# Mutating a nanobody against a bacterial Rieske domain

The target was a bacterial Rieske domain-containing protein, possibly a single domain of a longer chain.

Target sequence: MSVQFPLTNLLPNRGVAALLPGDVQVAVFRTSDDRVYALSNIDPFSRAAVMSRGIVGDRDGVPVAVSPMHKNAFDLRTGVCVDDPEVSLAVFPVRVDAGMVMVGAP

Starting nanobody: QVQLVESGGGLAQAGGSLRLSCAASGRTSSVNLMAWFRQPPGKEREFVAAGAWSVGRTYYADSVKGRFTISRDNAKNTVYLQMNSLKPEDTAVYYCAARPPGGSLTDYDGLYWGQGTQVTVSS

Computed backbone of the complex, before any changes:
């Protein structure tokens, strides 16, 4: 249960949306240090499928994606909202192998 | 499947301490975050603390920051909640939860749960 796409489709400090089987929308982010992360594309506050358009940033050494629906920052590694830890995005396995981003199954 | 068993609950005096344990068994390598929740009498289950030790992160509800500490013993697959400076408001059933890949702390049906352990704090 996975999808893959070329790493060149995912620019540093950007996100892209991917669709896993079962209509599971995933936001895949790439940080400036070339690590990749996969979270739910559904913003839990607005319920809109917008997280892939979020701003990739850093809060005190913690890599975050900031929802475009305003201000909520989510820890890219854990999916937890930094300012409201009872709220989180689902976290998905992701890796890069031979220039391909592989999202979903471990 | 992941099985979680809480222990360490009981009666404490206000200002006292308790340490809860959560023993995890089964396919624990697929779990990416462990958490504690609690359900006070007559109230909804609420978040207490979470740990993602593979990335060195812990999280706490505002109501317990500075008083409670979540920790883990990797050798035993046991997660702890050290509860200091207990207050009567901390009275609740405490639940251990484990988050698999694709899970979310806001979607309780996607988590593995323990059966809960009662903590009662008297004044």
């Amino acid at each position: 249960m996975s999808v893959q796409f070329p790493l060149t489709n995912l620019l540093p400090n950007r996100g892209v949306a991917a669709l896993l089987p079962g209509d599971v929308q995933v936001a895949v982010f790439r940080t400036s240090d070339d690590r990749v992360y996969a979270l739910s594309n559904i913003d839990p506050f607005s319920r809109a499928a917008v997280m892939s358009r979020g701003i990739v940033g850093d809060r005190d050494g913690v890599p975050v994606a900031v929802s475009p629906m305003h201000k909520n920052a989510f820890d890219l590694r854990t999916g937890v909202c930094v300012d409201d830890p009872e709220v989180s995005l689902a976290v998905f396995p992701v890796r890069v192998d031979a220039g391909m981003v592989m999202v979903g199954a471990p | 499947q992941v099985q979680l068993v809480e222990s360490g609950g009981g009666l404490a005096q206000a200002g006292g301490s308790l340490r809860l344990s959560c023993a995890a068994s089964g396919r624990t390598s697929s779990v990416n975050l462990m958490a504690w929740f609690r359900q006070p009498p007559g109230k909804e289950r609420e978040f207490v603390a979470a740990g993602a030790w593979s990335v060195g992160r812990t999280y706490y509800a505002d109501s317990v920051k500075g008083r409670f500490t979540i920790s883990r013993d990797n050798a035993k697959n046991t997660v702890y909640l050290q509860m200091n400076s207990l207050k009567p408001e901390d009275t609740a059933v405490y639940y251990c939860a484990a988050r698999p890949p694709g899970g979310s702390l806001t979607d309780y049906d996607g988590l593995y749960w323990g059966q809960g352990t009662q903590v009662t704090v008297s004044s």

The site consisted mostly of loops. On one side of it, the target's strand residues V62 and D75 lay near R77, T78 and V80, mixing opposite charges with small nonpolar surfaces. The rest ran along the target loop from P85 to P93. Both chains are numbered sequentially, without an antibody numbering scheme.

In the starting model, the nanobody's CDR2 met the first patch through V55, R57 and Y59. CDR3 followed the target loop, and framework residue F47 rested against target P85 and E86. All structures and outcomes here were computed, and none was checked by experiment. A script chose the mutations and applied them to the best design so far, called the incumbent.

## 1. R57H and Y59D

In CDR2, R57 formed a salt bridge with target D75, lay against V62 and sat near the like-charged R77. Binder Y59 hydrogen-bonded to target D75 and T78 and packed against T78, V80 and P85. Changing them to histidine and aspartate was predicted to diminish binding sharply. No reliable pose emerged. Removing a positive charge and adding a negative one near target D75 was probably unfavorable, though the mutations' effects could not be separated.

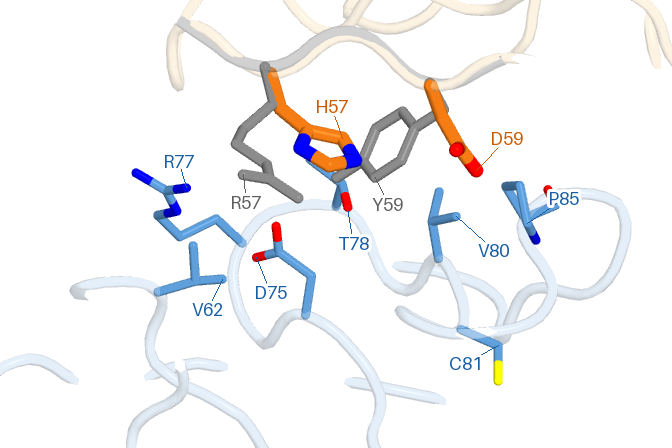
R57H and Y59D overlaid on the earlier pose near target D75, R77, T78 and P85, with old side chains gray, new ones orange and target residues blue. Dashes in these pictures mark polar contacts in a single prediction; the description keeps to bonds found in a majority of the models.

## 2. S104T

S104 in CDR3 hydrogen-bonded to both the backbone and the side chain of target S88. Threonine in its place was predicted to diminish binding, and the starting design remained the incumbent. The variant could not be placed with confidence. Since threonine keeps the hydroxyl, its extra methyl branch may have been hard to accommodate.

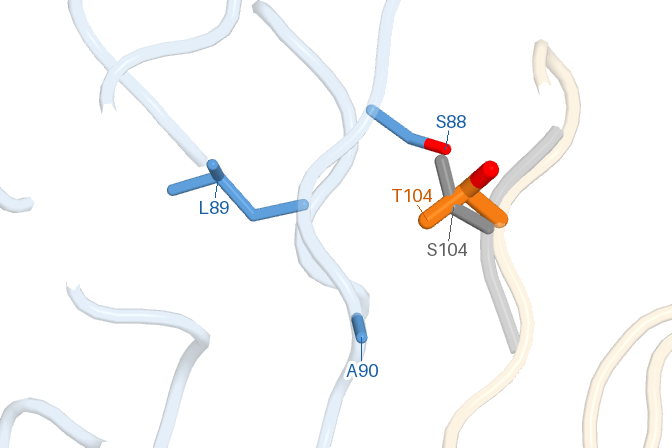
S104T beside target S88, L89 and A90.

## 3. S104A and T106Q

This design removed the hydroxyl from S104, the partner of target S88, and put glutamine in place of CDR3 residue T106, which rested on target V87. The pair was predicted to boost binding greatly, and both mutations were carried forward.

A104 only grazed target S88 and A90. Q106 kept the contact with target V87 and added a hydrogen bond to the S88 backbone, while binder R99 also gained one to S88. Glutamine's longer reach plausibly helped make up for the serine's lost bonds, but neither mutation was tried alone.

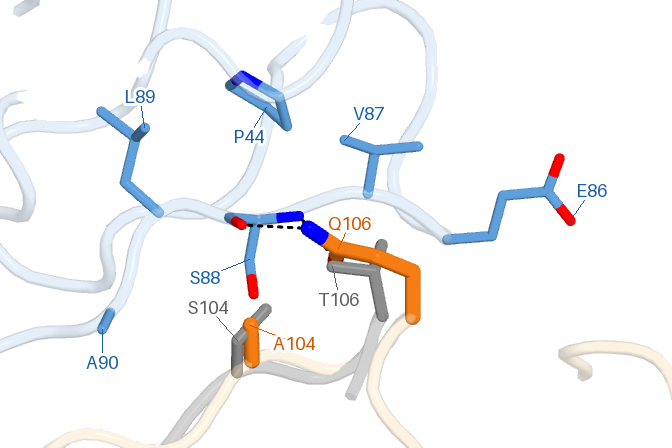
T106Q and S104A with target P44 and the loop from E86 to A90.

## 4. Q106S and D109N

The new Q106, in contact with target V87 and S88, was shortened to serine. D109 in CDR3, which had no persistent target contact, became asparagine. Predicted binding was much diminished, so neither was kept. S106 merely brushed target E86 and S88, and N109 found no steady partner. Serine was probably too short to do the glutamine's job, although an effect of the lost charge at 109 could not be excluded.

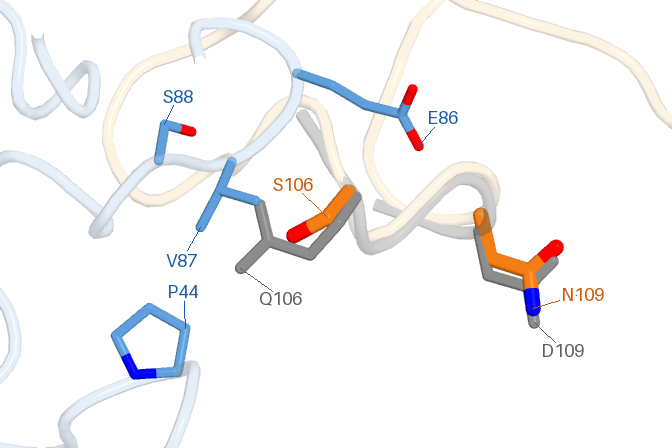
Q106S and D109N, shown with target P44, E86, V87 and S88.

## 5. G102Y and G103E

Adjacent CDR3 glycines became tyrosine and glutamate. G102 had shared a main-chain hydrogen bond with target V91, and G103 had lightly touched target L89, A90 and V91. Together, the mutations were predicted to diminish binding severely.

The nanobody shifted, with Y102 against target F92 and P93 and E103 making no lasting contact. Binder L33, F37 and A52 gained packing against target V80, E86 and T78, respectively. However, binder R57 left target V62, binder Q106 left target V87, and binder L105 lost its backbone bond to target S88. The larger side chains seemed to displace the loop, and the new packing apparently did not repay the losses.

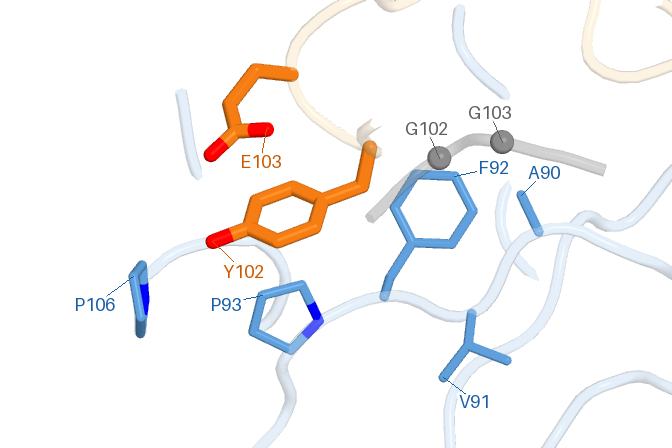
G102Y and G103E with target A90, V91, F92, P93 and P106.

## 6. L105A

L105 in CDR3 hydrogen-bonded to target S88 through its backbone. Trimming it to alanine was predicted to diminish binding by a wide margin. There was no dependable pose, and the known contact did not explain the loss, because alanine has the same backbone. The leucine side chain may have supported the shape of CDR3.

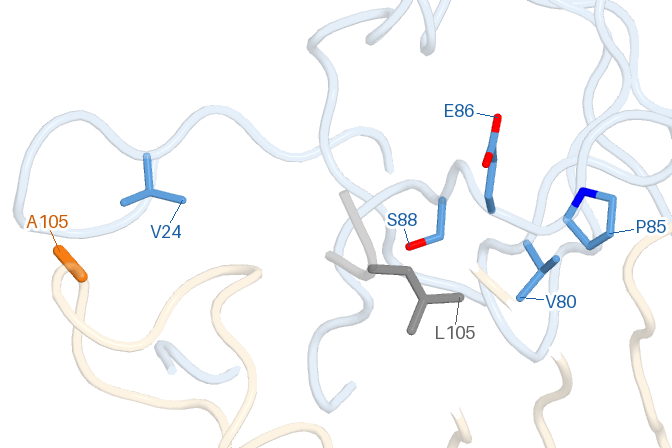
L105A superimposed on the earlier pose, with target V80, P85, E86 and S88.

## 7. R57Y

In this incumbent, binder R57 leaned on target V62 and lay close to the positive R77. A tyrosine there was predicted to diminish binding strongly. Its placement was uncertain, but any relief of charge repulsion was evidently insufficient. Arginine's ability to pair with target D75, seen in the starting model, may have mattered more.

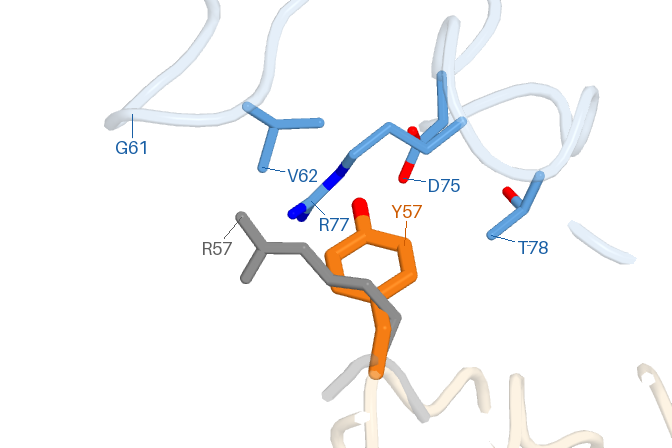
R57Y laid onto the earlier pose among target V62, D75, R77 and T78.

## 8. N32D

N32 in CDR1 made only glancing contact with target V91. Aspartate was predicted to boost binding, and N32D joined S104A and T106Q in the incumbent. D32 had no steady target contact, and the main-chain bond between binder G102 and target V91 disappeared. The contacts therefore did not explain the gain, which may have come from charge or loop conformation.

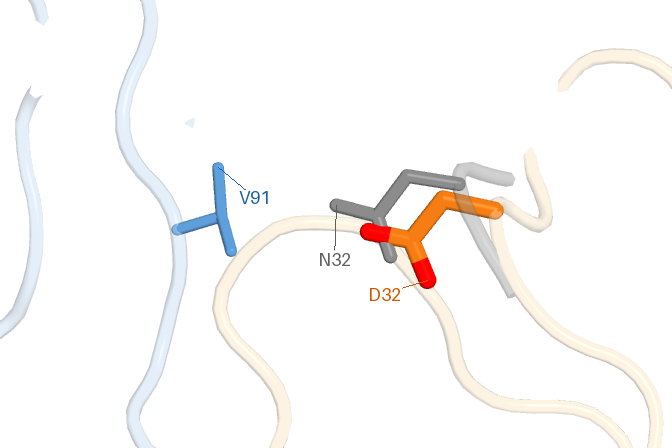
N32D shown with target V91.

## 9. V55L

V55 in CDR2 packed against target R77 and hydrogen-bonded to it through the binder's backbone. Lengthening it to leucine diminished predicted binding, so valine stayed. L55 still touched R77, but the hydrogen bond was gone. The larger side chain may have held the backbone too far from the arginine.

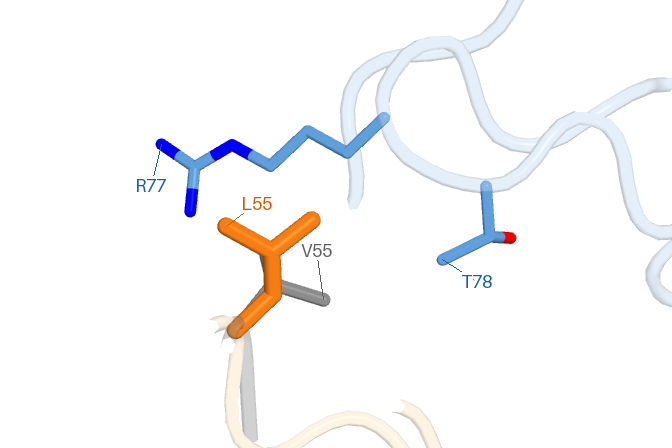
V55L next to target R77 and T78.

## 10. G103P

Proline replaced binder G103, which skimmed target S88, L89 and A90. The model predicted greatly diminished binding. P103 retained only a faint contact with target A90. With so little direct contact at stake, the likelier cause was proline's ring, which restricts backbone angles and removes the amide hydrogen.

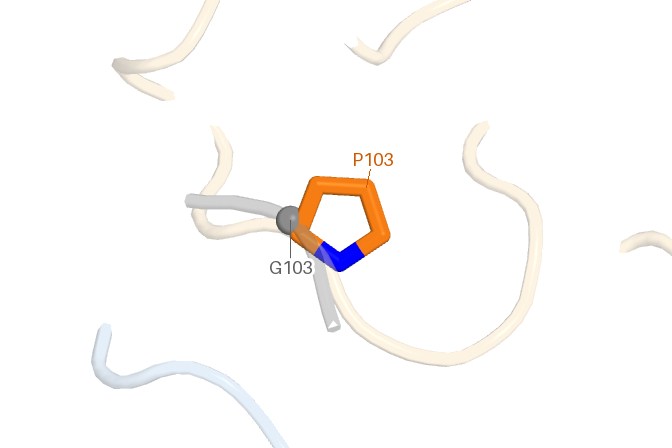
G103P, with no target residue near enough to be drawn.

## 11. L33P

L33, at the end of CDR1, made marginal contact with target V80. Mutating it to proline was predicted to diminish binding heavily, and no trustworthy pose was found. Losing such a light contact seemed an inadequate explanation. Proline may instead have distorted the backbone where CDR1 enters the framework.

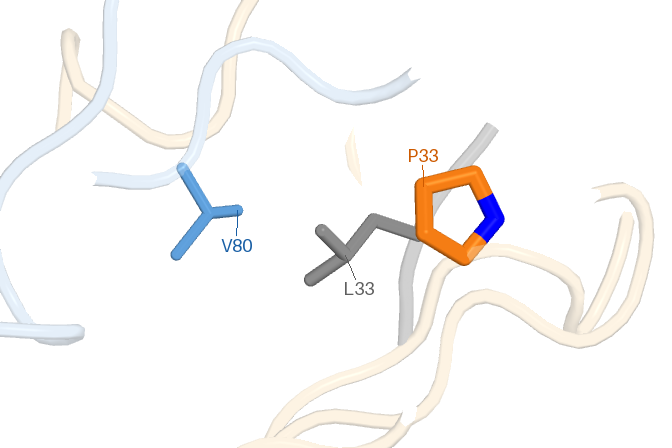
L33P overlaid on the earlier pose near target V80.

## 12. Y59A and Q106L

Alanine replaced binder Y59, which bonded to target D75 and T78 and covered V80 and P85. Leucine replaced binder Q106, the partner of target V87 and the S88 backbone. The combination was predicted to diminish binding substantially. The complex was left unresolved, but both mutations removed hydrogen-bonding groups, and either could have been responsible.

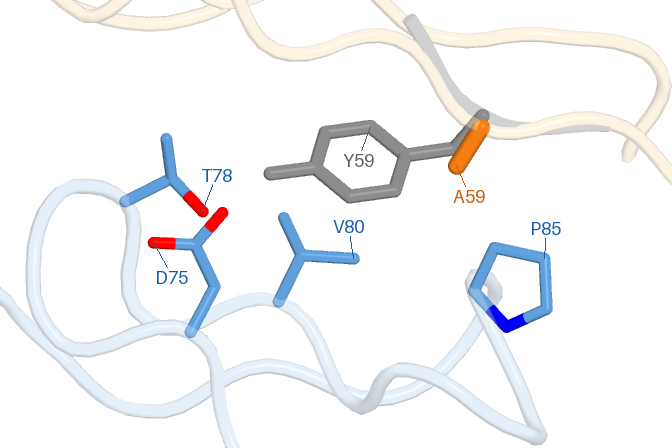
Y59A with target D75, T78, V80 and P85.

## 13. Y59R

Binder Y59, with the same contacts, was next changed to arginine alone. Binding was predicted to diminish steeply, and the model settled on no clear pose. A positive charge near target D75 was apparently no substitute for tyrosine. As with aspartate and alanine, the likely deficit was a ring that could cover target V80 and P85 while presenting a hydroxyl to D75 and T78.

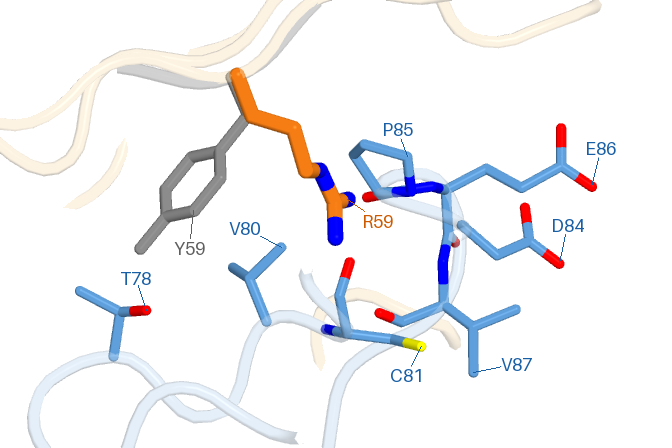
Y59R placed on the earlier pose, with target T78, V80, D84, P85 and E86.

## 14. L33H and R57D

Binder L33, just touching target V80, became histidine. Binder R57, salt-bridged to target D75 and close to V62 and R77, became aspartate. These mutations were predicted to diminish binding drastically. No convincing pose resulted. Repulsion between the new aspartate and target D75 was a plausible cause, though the histidine may also have contributed.

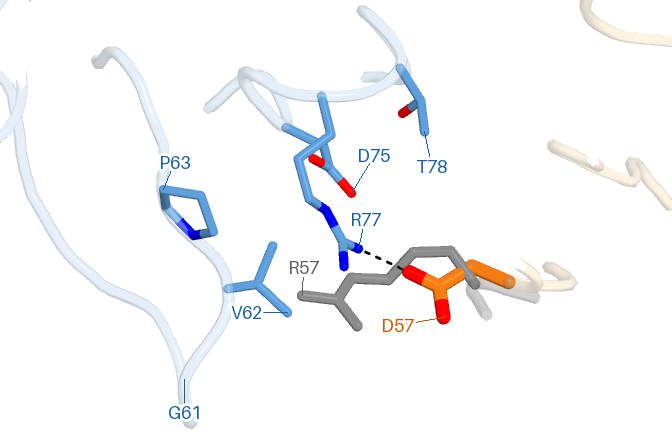
R57D among target V62, D75, R77 and T78.

## 15. R57I and Q106T

Isoleucine replaced the binder arginine that paired with target D75. Binder Q106, which contacted target V87 and S88, reverted to threonine. Relative to the incumbent, predicted binding was greatly diminished. The new contacts could not be assigned reliably. Isoleucine cannot form a salt bridge and threonine lacks glutamine's reach, so both sides of the interface may have suffered.

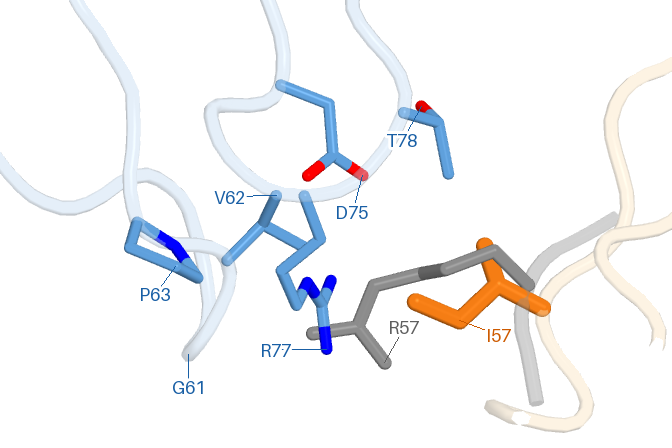
R57I with target V62, D75, R77 and T78.

## 16. Q106I

This design changed only binder Q106, which lay against target V87 and bonded to the S88 backbone. Isoleucine was predicted to diminish binding markedly, and it gave no well-defined pose. The result suggested that nonpolar contact with V87 was not enough, and that the position favored a long side chain with a polar tip.

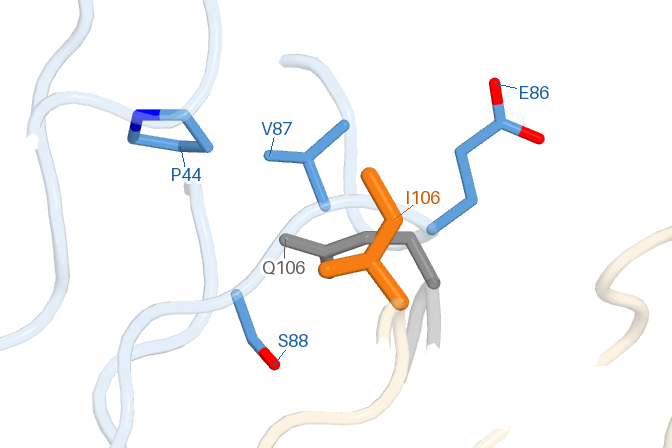
Q106I beside target P44, E86, V87 and S88.

## 17. G102A and Q106M

Binder G102, by now only brushing target A90, V91 and P106, became alanine. The binder's Q106, still engaging target V87 and S88, became methionine. The pair was predicted to diminish binding sharply and was dropped. The binding geometry was uncertain. Methionine has roughly glutamine's length but lacks its amide, while alanine may have crowded or stiffened the loop.

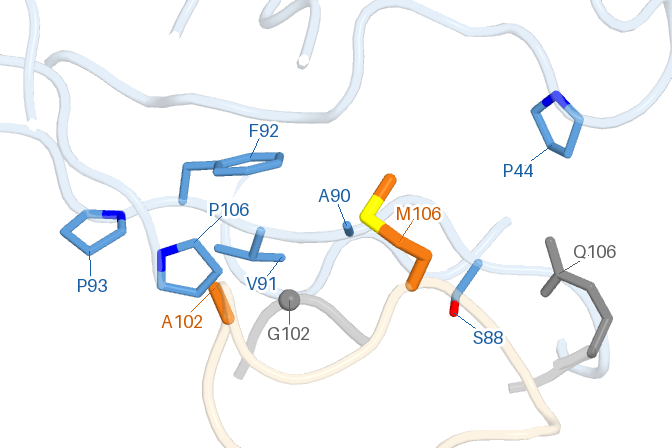
Q106M and G102A superimposed on the earlier pose, with target S88, A90, V91 and P106.

## 18. G103S

Serine replaced binder G103, which lightly contacted target S88, L89 and A90. This mutation was predicted to boost binding and was retained. S103 itself only grazed target L89, A90 and V91. However, binder R99 gained a hydrogen bond to the target's L89 backbone, and binder G102 recovered its main-chain bond with target V91. Unlike proline or the larger glutamate, serine may have settled CDR3 into a shape that matched the target loop.

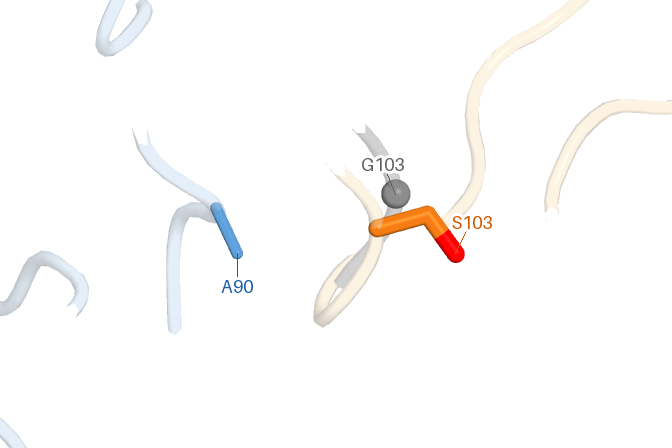
G103S near target A90.

## The final design

Design 18 was the best overall. It carried N32D, G103S, S104A and T106Q, which together were predicted to boost binding greatly over the start, and its interface was modelled with confidence.

Final sequence: QVQLVESGGGLAQAGGSLRLSCAASGRTSSVDLMAWFRQPPGKEREFVAAGAWSVGRTYYADSVKGRFTISRDNAKNTVYLQMNSLKPEDTAVYYCAARPPGSALQDYDGLYWGQGTQVTVSS

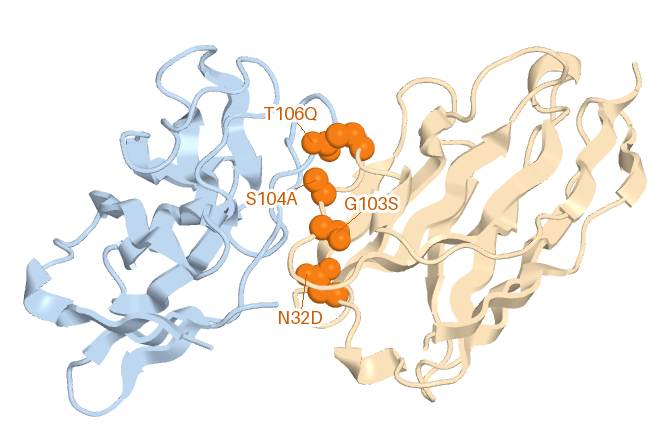
The final complex, with the target pale blue, the nanobody pale orange and the side chains that differ from the start as orange spheres.

## What this target wants from a binder

In CDR2, the predictions favored arginine at 57 to pair with target D75, despite the nearby R77. They favored tyrosine at 59, which combined hydrogen bonds to target D75 and T78 with packing against V80 and P85. At binder position 55, valine suited target R77 better than leucine did.

In CDR3, the predictions favored hydrogen bonding along the target's backbone from S88 to V91. Glutamine at binder position 106 reached target S88 while resting on V87, and every design with a shorter or nonpolar replacement fared far worse, although only isoleucine was tried alone. Small residues did best at binder positions 102 to 104, in the order glycine, serine and alanine, followed by leucine at 105. Binder F47, R99 and P101 also contributed contacts but were never varied, and aspartate was preferred at binder position 32 for reasons the contacts did not reveal.

The predictions argued against proline at binder positions 33 and 103, added bulk from 102 to 104, and giving up the polar groups at 57, 59 and 106.